The target was a glutaredoxin domain-containing protein, with this sequence: MKKVSIYSTPWCVYCKMAKKFFEANKINFEEHDVASDAKSRDEMIKKTGQMGVPVIDVGGKIVIGFDQLKLKELLGLK

The starting binder was an antibody Fv: VH: QVQLQQSAAELARPGASVKMSCKASGYSLTDLVIHWIKQRPGQGLEWIGYIYLESGLTEYNQKFRDKTTLTADKSSSTAYMQLSSLTSEDSAVYYCARPAGYSDVLAYWGQGTLVTVSA VL: QAVVTQESALTTSPGETVTLTCRSSTGAVALLGNANWVQEKPDHLFTGLIGGTSNRMPGVPARFSGSLIGDKAALTITGAQTEDEAIYFCALGYGKDRVFGGGTKLTVL

In silico complex, binder last:
């Protein structure tokens, strides 16, 4: 089972949509609030070179933004 | 070109309701989110809320929850905002705005709909 | 409620570098994780410039840049032009809400 993590902020609309997508497809995920957790924020910036959310990590593969096509591919969904 | 075309100005009496529209055209019409913003004369901008057209999911600034209703027609890429129980404080220009791509940046704005509430 | 504070007005000249700032009453902007900059030109013409604190929107000239400076967000115009005369709004996110600053009127003389 691939590990899924999402870097998010409370206001982020597409972060909310990504989490709903994971829930609808029964994908477990960890959430990192980059507004309140400086360590997670620095980690996201180090991984992506930018500060925008969502950033989604699927088993080490980084998806910037709520790119559903790429997420379905990485998660093996139809 | 990405465009947001808003409906015409409204003149209304206190206690009435008005419903305005915001039609998106151009690229990036899937997963569209439309935000609504209020600007009163001589005052700044106030965020009202958004609607995600695909599902109809909404989020409101609490200040506007009892004043506004956001709806959408996904097939026409059109969002609607209804203002109810109008008072003079509702007189303003109302904008719709949308992100570029999947960021939460209000990159593209409509031209605004002027609402005038007078006795 | 949180207050977002911007300079009310700034004056610059063509070719000069000018920096507009955006402060949160609740503390450092970095803790909010997101700042947006929007330009208003005459006749209510609004365009988004910067999101995610530093990401420039499509079609926005490279002279516009966003950053964090100390506890504030900043919009820097490097080599200001006469057409940059406008009102600039900052917006910050607080939970599910978005709060705009009062706007900075930039005059280019």
């Amino acid at each position: 089972m691939k590990k899924v993590s999402i870097y998010s902020t409370p206001w982020c609309v597409y972060c909310k949509m990504a989490k709903k997508f994971f829930e609808a497809n029964k994908i477990n995920f960890e959430e990192h609030d980059v507004a309140s957790d400086a360590k997670s924020r620095d980690e996201m910036i180090k991984k992506t070179g930018q500060m925008g959310v969502p950033v989604i990590d699927v088993g080490g593969k980084i998806v910037i933004g709520f790119d559903q096509l790429k997420l379905k591919e990485l998660l093996g969904l139809k | 070109q990405v465009q947001l075309q808003q409906s015409a100005a409204e003149l209304a009496r206190p206690g009435a309701s008005v419903k305005m529209s915001c039609k998106a055209s151009g690229y990036s019409l899937t997963d569209l989110v439309i935000h609504w913003i209020k600007q009163r004369p001589g005052q700044g901008l106030e965020w009202i809320g958004y609607i995600y057209l695909e599902s109809g999911l909404t989020e409101y600034n609490q200040k506007f929850r009892d004043k506004t209703t956001l709806t959408a027609d996904k097939s026409s890429s059109t969002a609607y905002m209804q203002l109810s129980s109008l008072t003079s404080e509702d007189s303003a220009v109302y904008y719709c705005a949308r992100p570029a791509g999947y960021s939460d940046v209000l990159a593209y704005w409509g031209q605004g709909t002027l609402v005038t509430v007078s006795a | 409620q949180a207050v977002v504070t911007q300079e009310s007005a700034l004056t610059t000249s063509p070719g000069e570098t000018v920096t507009l700032t955006c402060r949160s009453s609740t503390g450092a902007v970095a803790l909010l994780g997101n700042a947006n900059w929007v330009q208003e030109k005459p006749d209510h013409l609004f365009t988004g410039l910067i999101g995610g604190t530093s990401n420039r929107m499509p079609g926005v000239p490279a002279r516009f840049s966003g950053s964090l400076i100390g506890d504030k967000a900043a919009l820097t115009i490097t080599g200001a032009q006469t057409e940059d005369e406008a009102i600039y709004f900052c917006a910050l996110g607080y939970g599910k809400d978005r709060v705009f600053g009062g706007g900075t009127k930039l005059t280019v003389l």

The site centred on the target's W11, C12, V13 and Y14. Helical K16, M17, K20 and Q68 lay under the heavy chain, along with the G65–F66 loop, while the light chain reached W11 and M51. Antibody residues are prefixed H: or L: and numbered sequentially along each chain; unprefixed residues belong to the target.

All structures and binding effects were computed, and none was measured. Each mutant was built on the incumbent, the best design so far, and compared with it.

## Mutant 1: H:Y102S + L:K96R

H:Y102, in CDR-H3, rested against Y14, G65 and F66, while L:K96 only grazed P10 and W11. The pair was predicted to be tolerated, with no real gain, so the starting design remained the incumbent. The serine stayed beside Y14 and F66 and hydrogen-bonded to the F66 backbone, perhaps compensating for the lost ring. The arginine remained peripheral.

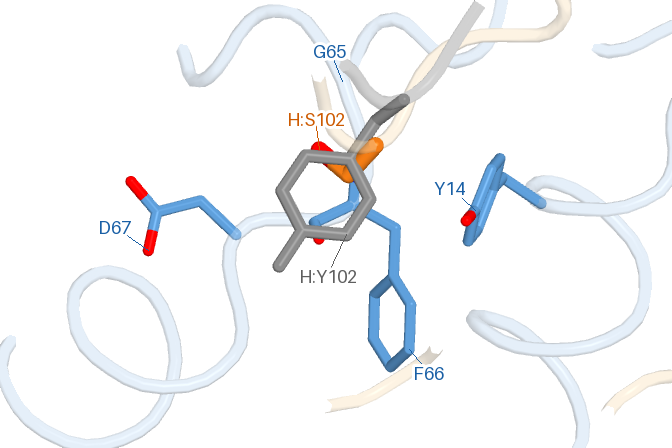
H:Y102S near Y14, G65, F66 and D67, with the old side chain gray, the new one orange and target residues blue. Each close-up shows one of several predicted models, with close polar atoms joined by dashes; the text counts only contacts that most of the models share.

## Mutant 2: H:D31R + H:D104Q

H:D31 hydrogen-bonded to Q68 and, through its backbone, to Y14. H:D104 lay against W11, C12 and V13 and bonded to the V13 backbone. By the model, this mutant was less likely to bind. It could not be placed reliably, so its contacts offered no explanation, although both swaps had replaced a short, hydrogen-bonding acid with something longer.

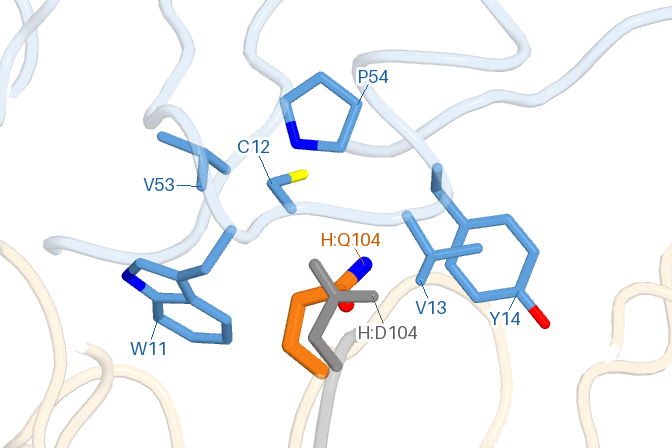
H:D104Q beside W11, C12, V13 and Y14.

## Mutant 3: H:H35V + H:D104W + L:D97M

H:H35 brushed V13 and L:D97 brushed W11, whereas H:D104 sat firmly against W11–V13. The combination was predicted to be damaging, and its pose was uncertain. Tryptophan may have been too bulky so close to the target backbone, but the other swaps could also have been responsible.

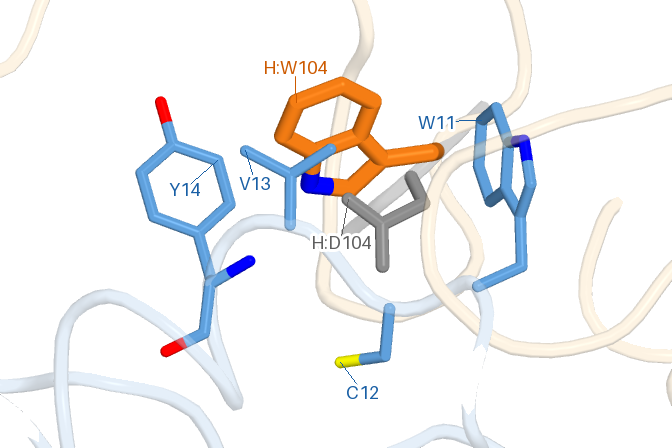
H:D104W, overlaid on the earlier pose, with W11, C12, V13 and Y14.

## Mutant 4: H:Y50Q + H:Y102F

Two tyrosines changed: H:Y50, which covered V13, and H:Y102, which met Y14, G65 and F66. The mutant was inferior by the score. No dependable pose emerged to show whether the missing ring at H:50 or the missing hydroxyl at H:102 mattered more.

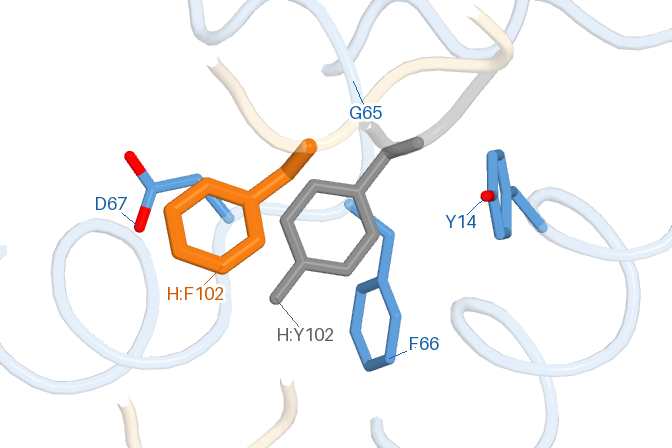
H:Y102F alongside Y14, G65, F66 and D67.

## Mutant 5: H:Y50V + H:Y52T + H:D104E

H:Y50 contacted V13, H:Y52 contacted M17, and H:D104 held the W11–V13 stretch. Predicted binding was about unchanged, and the incumbent stayed. The antibody shifted, bringing the valine to M17 and the glutamate to Y14, with the threonine making only faint contact. H:H35 gained a hydrogen bond to Y14 and H:E54 a salt bridge to K72. These may have offset losses at H:D31, H:V33 and H:L57.

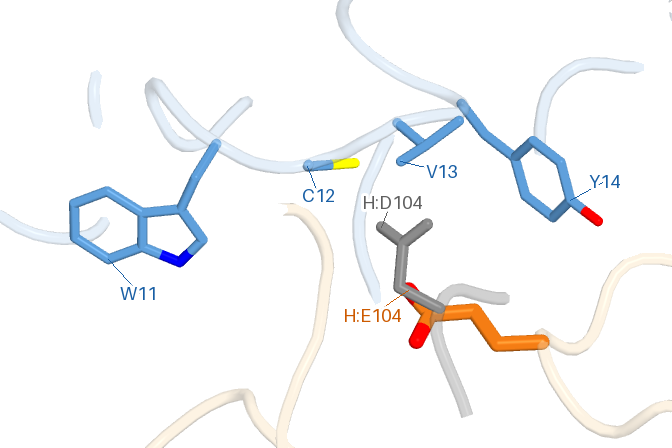
H:D104E with W11, C12, V13 and Y14.

## Mutant 6: H:Y102L + H:D104T

Both swaps fell in CDR-H3, where H:Y102 touched Y14, G65 and F66 and H:D104 bonded to the V13 backbone. Together they were predicted to diminish binding. The model settled on no trustworthy arrangement, leaving the cause open; altering two of the loop's main contacts at once may have unseated it.

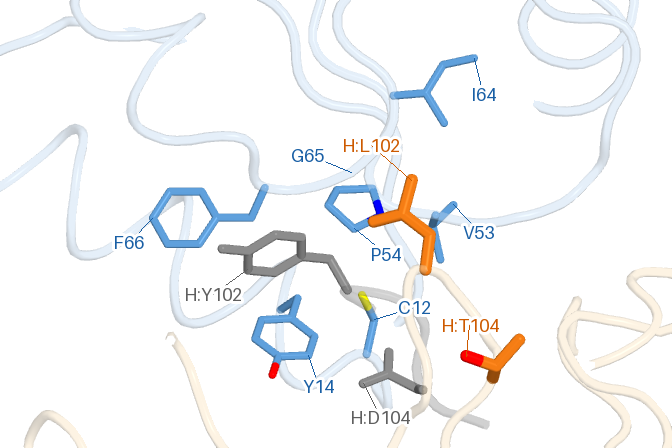
H:Y102L + H:D104T, superposed on the earlier pose, near C12, Y14, V53 and F66.

## Mutant 7: H:P99E + H:G101Q

H:P99 leaned on Y14, and H:G101 scarcely reached it. The modelled interface improved, and this mutant became the incumbent. The glutamate lay against V13 and Y14 and hydrogen-bonded to the V13 backbone. The glutamine met Y14 and bonded to the F66 backbone, while H:D104 gained a hydrogen bond to W11.

Proline and glycine offer no side-chain hydrogen bonds. Their replacements could lay methylene groups against Y14 and reach exposed backbone with their polar tips, which probably explained the joint gain.

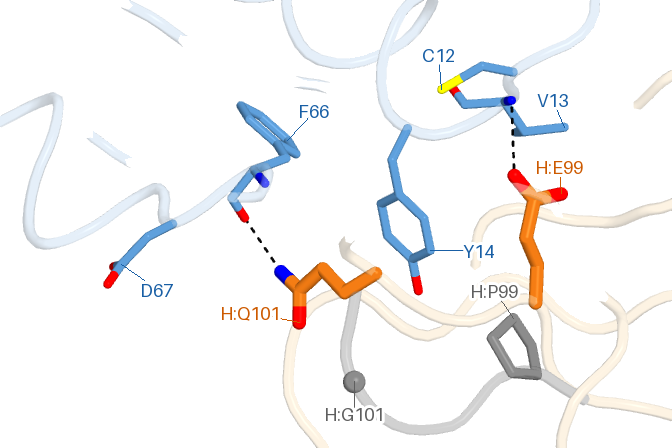
H:P99E + H:G101Q around V13, Y14 and F66.

## Mutant 8: H:Y50F + H:Q101Y

H:Y50 sat on V13, and the newly installed H:Q101 contacted Y14 and bonded to the F66 backbone. These swaps were predicted to be damaging. Phenylalanine preserved the V13 contact, and the new tyrosine spread over Y14 and G65–D67. However, the bond to F66 disappeared, as did that between H:D104 and W11. Broader contact apparently did not repay the lost hydrogen bonds.

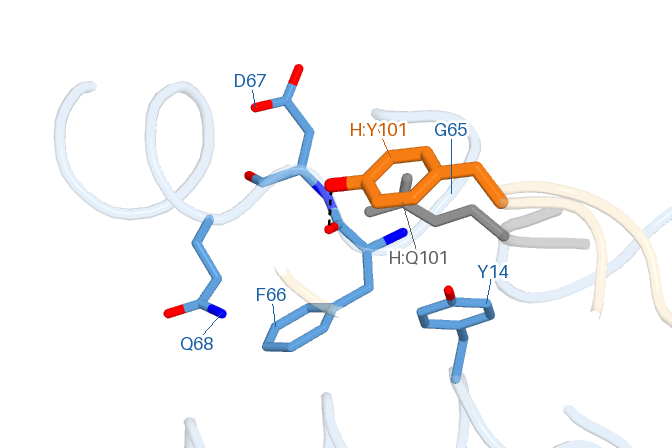
H:Q101Y against Y14, G65, F66, D67 and Q68.

## Mutant 9: H:D31N + L:L32I + L:S54V

H:D31 bonded to Y14 and Q68, while L:L32 and L:S54 just skimmed P10 and M51, respectively. The trio was predicted to boost binding and was carried forward. Asparagine retained both hydrogen bonds and added one to the F66 backbone, plausibly because an amide can donate as well as accept. Valine gave M51 a nonpolar partner, and isoleucine lightly touched W11. The gain, which could not be assigned to one swap, came despite H:D104 losing most of its contact with W11.

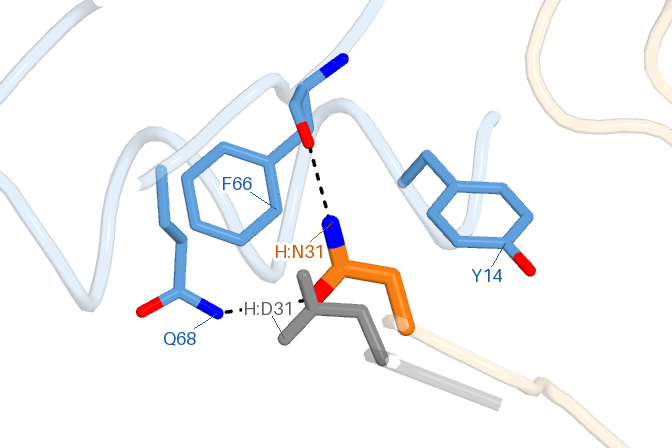
H:D31N with Y14, F66 and Q68.

## Mutant 10: H:Y102F + L:N34F

In the new incumbent, H:Y102 formed a backbone-to-backbone hydrogen bond with V53, and L:N34 lay against W11. The modelled interface deteriorated. H:F102 contacted I64 without the V53 bond, and H:N31 lost its bond to F66. L:F34 reached T9, W11, V34, R41 and M51, and other contacts to W11 returned. The large light-chain ring may have repositioned the antibody at the expense of its heavy-chain backbone contacts.

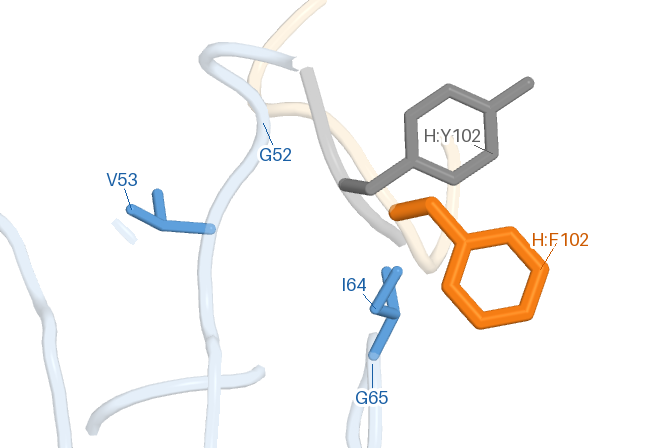
H:Y102F near G52, V53, I64 and G65.

## Mutant 11: H:V33E + H:Y102E

H:V33 nestled against V13 and Y14, with a hydrogen bond from its backbone to Y14, and H:Y102 paired with the V53 backbone. By the model, this mutant was far less likely to bind. It adopted a different pose, in which H:E33 had no consistent partner and H:E102 only grazed V13 and M17. Burying two carboxylates against largely nonpolar surfaces was probably too costly.

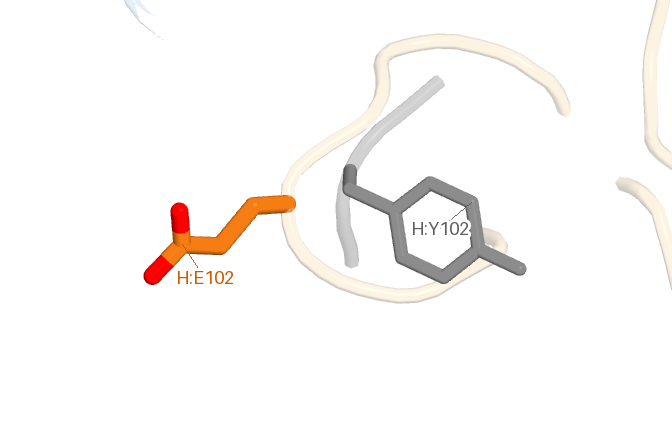
H:Y102E, with the earlier binder overlaid on the new pose and no target residue near enough to draw.

## Mutant 12: H:L32F + H:Y52N + L:N34A

H:L32 made slight contact with Y14, H:Y52 lay on M17 and bonded to Q68, and L:N34 touched W11. The result was greatly inferior by the score, and no pose could be trusted. Shortening contacting side chains on both sides of the site may have removed too much support, though the added phenylalanine could not be excluded as a cause.

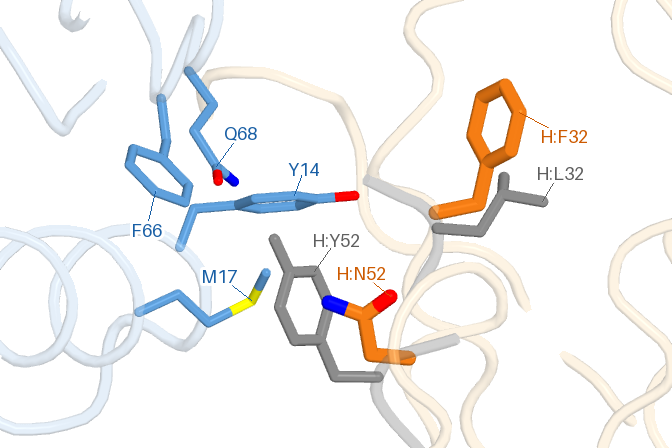
H:Y52N + H:L32F beside Y14, M17, F66 and Q68.

## Mutant 13: H:Y52Q + L:N55L

H:Y52 bridged M17 and Q68, whereas L:N55 sat at the fringe of M51. The pair was predicted to diminish binding. Glutamine still touched M17 but made no bond to Q68, and leucine found no stable contact. In this pose, tyrosine's rigid ring and distant hydroxyl seemed better suited to serving both target residues.

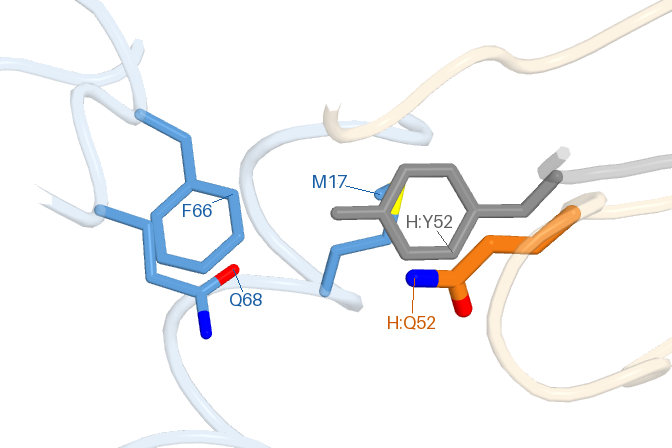
H:Y52Q with M17, F66 and Q68.

## Mutant 14: H:E99P + H:Y102S

H:E99, returned here to proline, contacted V13 and Y14, and H:Y102 bonded to the V53 backbone. This combination was predicted to be damaging. Both new residues touched Y14, but their V13 and V53 interactions vanished, and H:V33 and H:Q101 lost interactions with Y14. Serine had been tolerated in mutant 1, so either the proline or the loop's changed surroundings probably made the difference.

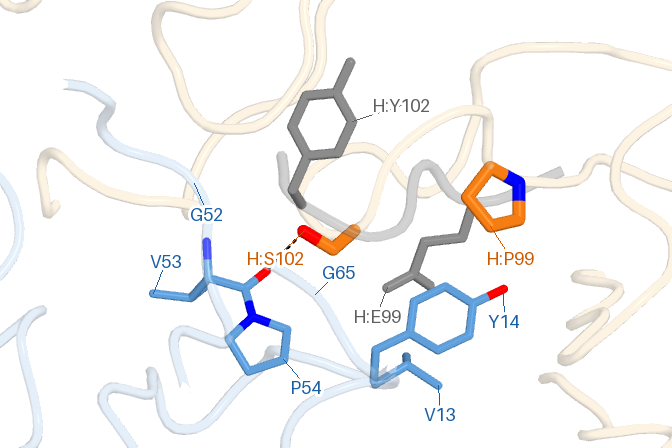
H:Y102S + H:E99P near V13, Y14, V53 and G65.

## Mutant 15: H:D104Q + L:N34D

By now H:D104 merely brushed W11, while L:N34 rested against it. The two swaps were predicted to be advantageous and gave a new incumbent. Glutamine reached C12, and aspartate kept the W11 contact. H:Y50 also met M17, and the L:G93 backbone bonded to W11.

H:D104Q had been part of the setback in mutant 2, but there it accompanied H:D31R and replaced a well-engaged aspartate. With that aspartate now contributing little, a longer, neutral side chain may have fitted better.

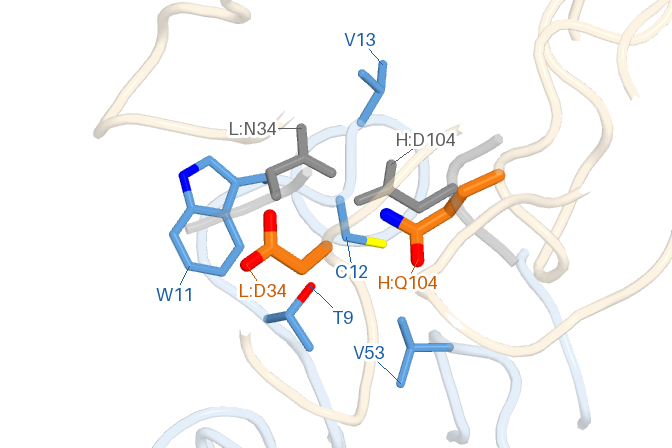
H:D104Q + L:N34D around T9, W11, C12, V13 and V53.

## Mutant 16: H:Y52D + L:G93R

H:Y52 still spanned M17 and Q68, and L:G93 bonded to W11 through its backbone. The modelled interface deteriorated sharply. Aspartate touched M17 and arginine touched W11, but both hydrogen bonds were gone. H:Y50, H:L57 and H:Q104 also lost contacts, although H:N31 gained some with M17 and F66. A charge beside methionine and a bulky replacement for glycine were both plausible culprits.

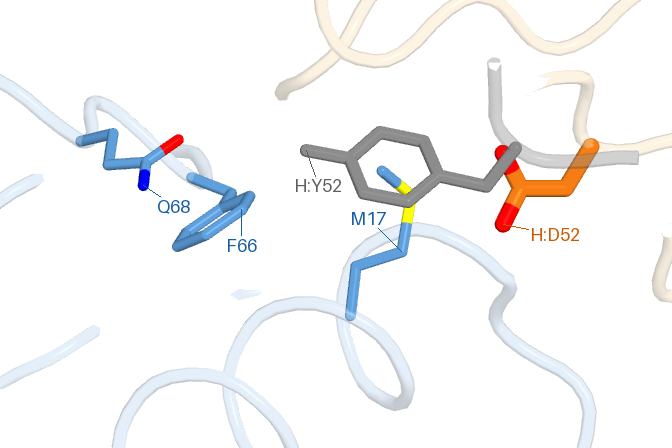
H:Y52D next to M17, F66 and Q68.

## Mutant 17: H:L57T + L:D34N

H:L57 lay against K20, and L:D34, restored here to asparagine, lay against W11. The mutant was superior by the score and replaced the incumbent. Threonine contacted M17 instead of K20, and asparagine stayed on W11. H:Y50 lost its contact with M17 and L:I32 its contact with M51, so the contacts did not clearly explain the gain. The reversion did suggest that an acid at L:34 was unnecessary.

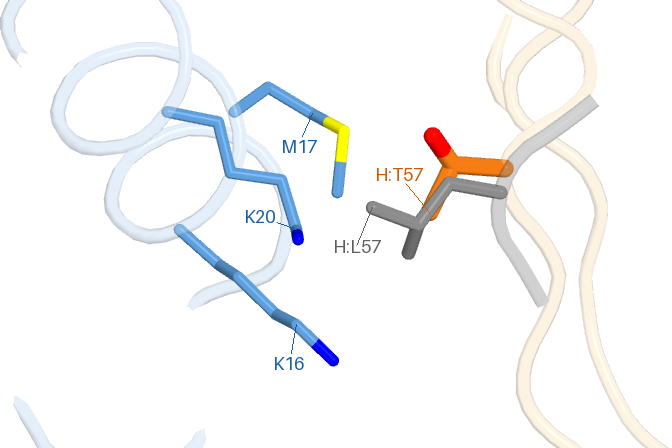
H:L57T with K16, M17 and K20.

## The resulting design

Mutant 17 was the best overall, with this sequence: VH: QVQLQQSAAELARPGASVKMSCKASGYSLTNLVIHWIKQRPGQGLEWIGYIYLESGTTEYNQKFRDKTTLTADKSSSTAYMQLSSLTSEDSAVYYCAREAQYSQVLAYWGQGTLVTVSA VL: QAVVTQESALTTSPGETVTLTCRSSTGAVALIGNANWVQEKPDHLFTGLIGGTVNRMPGVPARFSGSLIGDKAALTITGAQTEDEAIYFCALGYGKDRVFGGGTKLTVL

It carried H:D31N + H:L57T + H:P99E + H:G101Q + H:D104Q + L:L32I + L:S54V. It was predicted to bind far better than the starting design, and its interface was modelled with confidence.

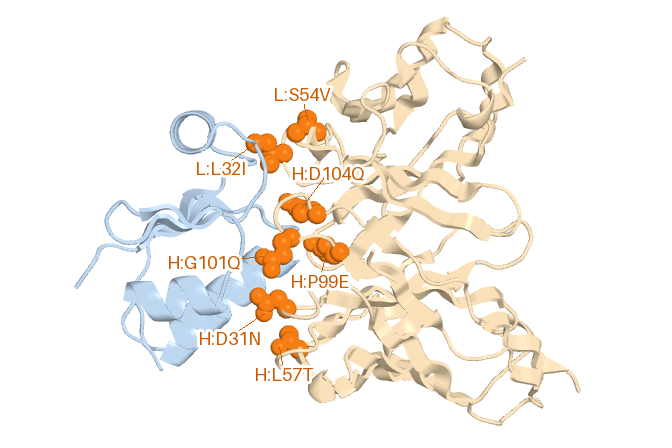
The final complex, with the target pale blue, the binder pale orange and side chains that differ from the start as orange spheres.

## What the target wanted

The predictions favored a binder that surrounded V13 and Y14 while hydrogen-bonding to nearby backbone. Nonpolar H:V33, aromatic H:Y50 and long, polar H:E99 covered this centre. Amides at H:31 and H:101 reached the F66 backbone, and another at H:104 met C12. Tyrosine suited H:52, spanning M17 and Q68, and H:102, which lay along G52, V53, I64 and G65.

At the edges, the model favored threonine at H:57 on M17 and valine at L:54 on M51, and retained the salt bridge from H:E59 to K16. W11 was held by compact L:A30, L:N34 and L:G93, and by a bond from L:R98 to its backbone.

Because swaps always came in groups, the warnings applied to combinations. The predictions most strongly disfavored those that put acids at H:33 and H:102, or that shortened H:Y52 while also changing residues beside W11. They also went against larger rings at H:101 or L:34, in mutants that gained contact area but lost hydrogen bonds to the target backbone.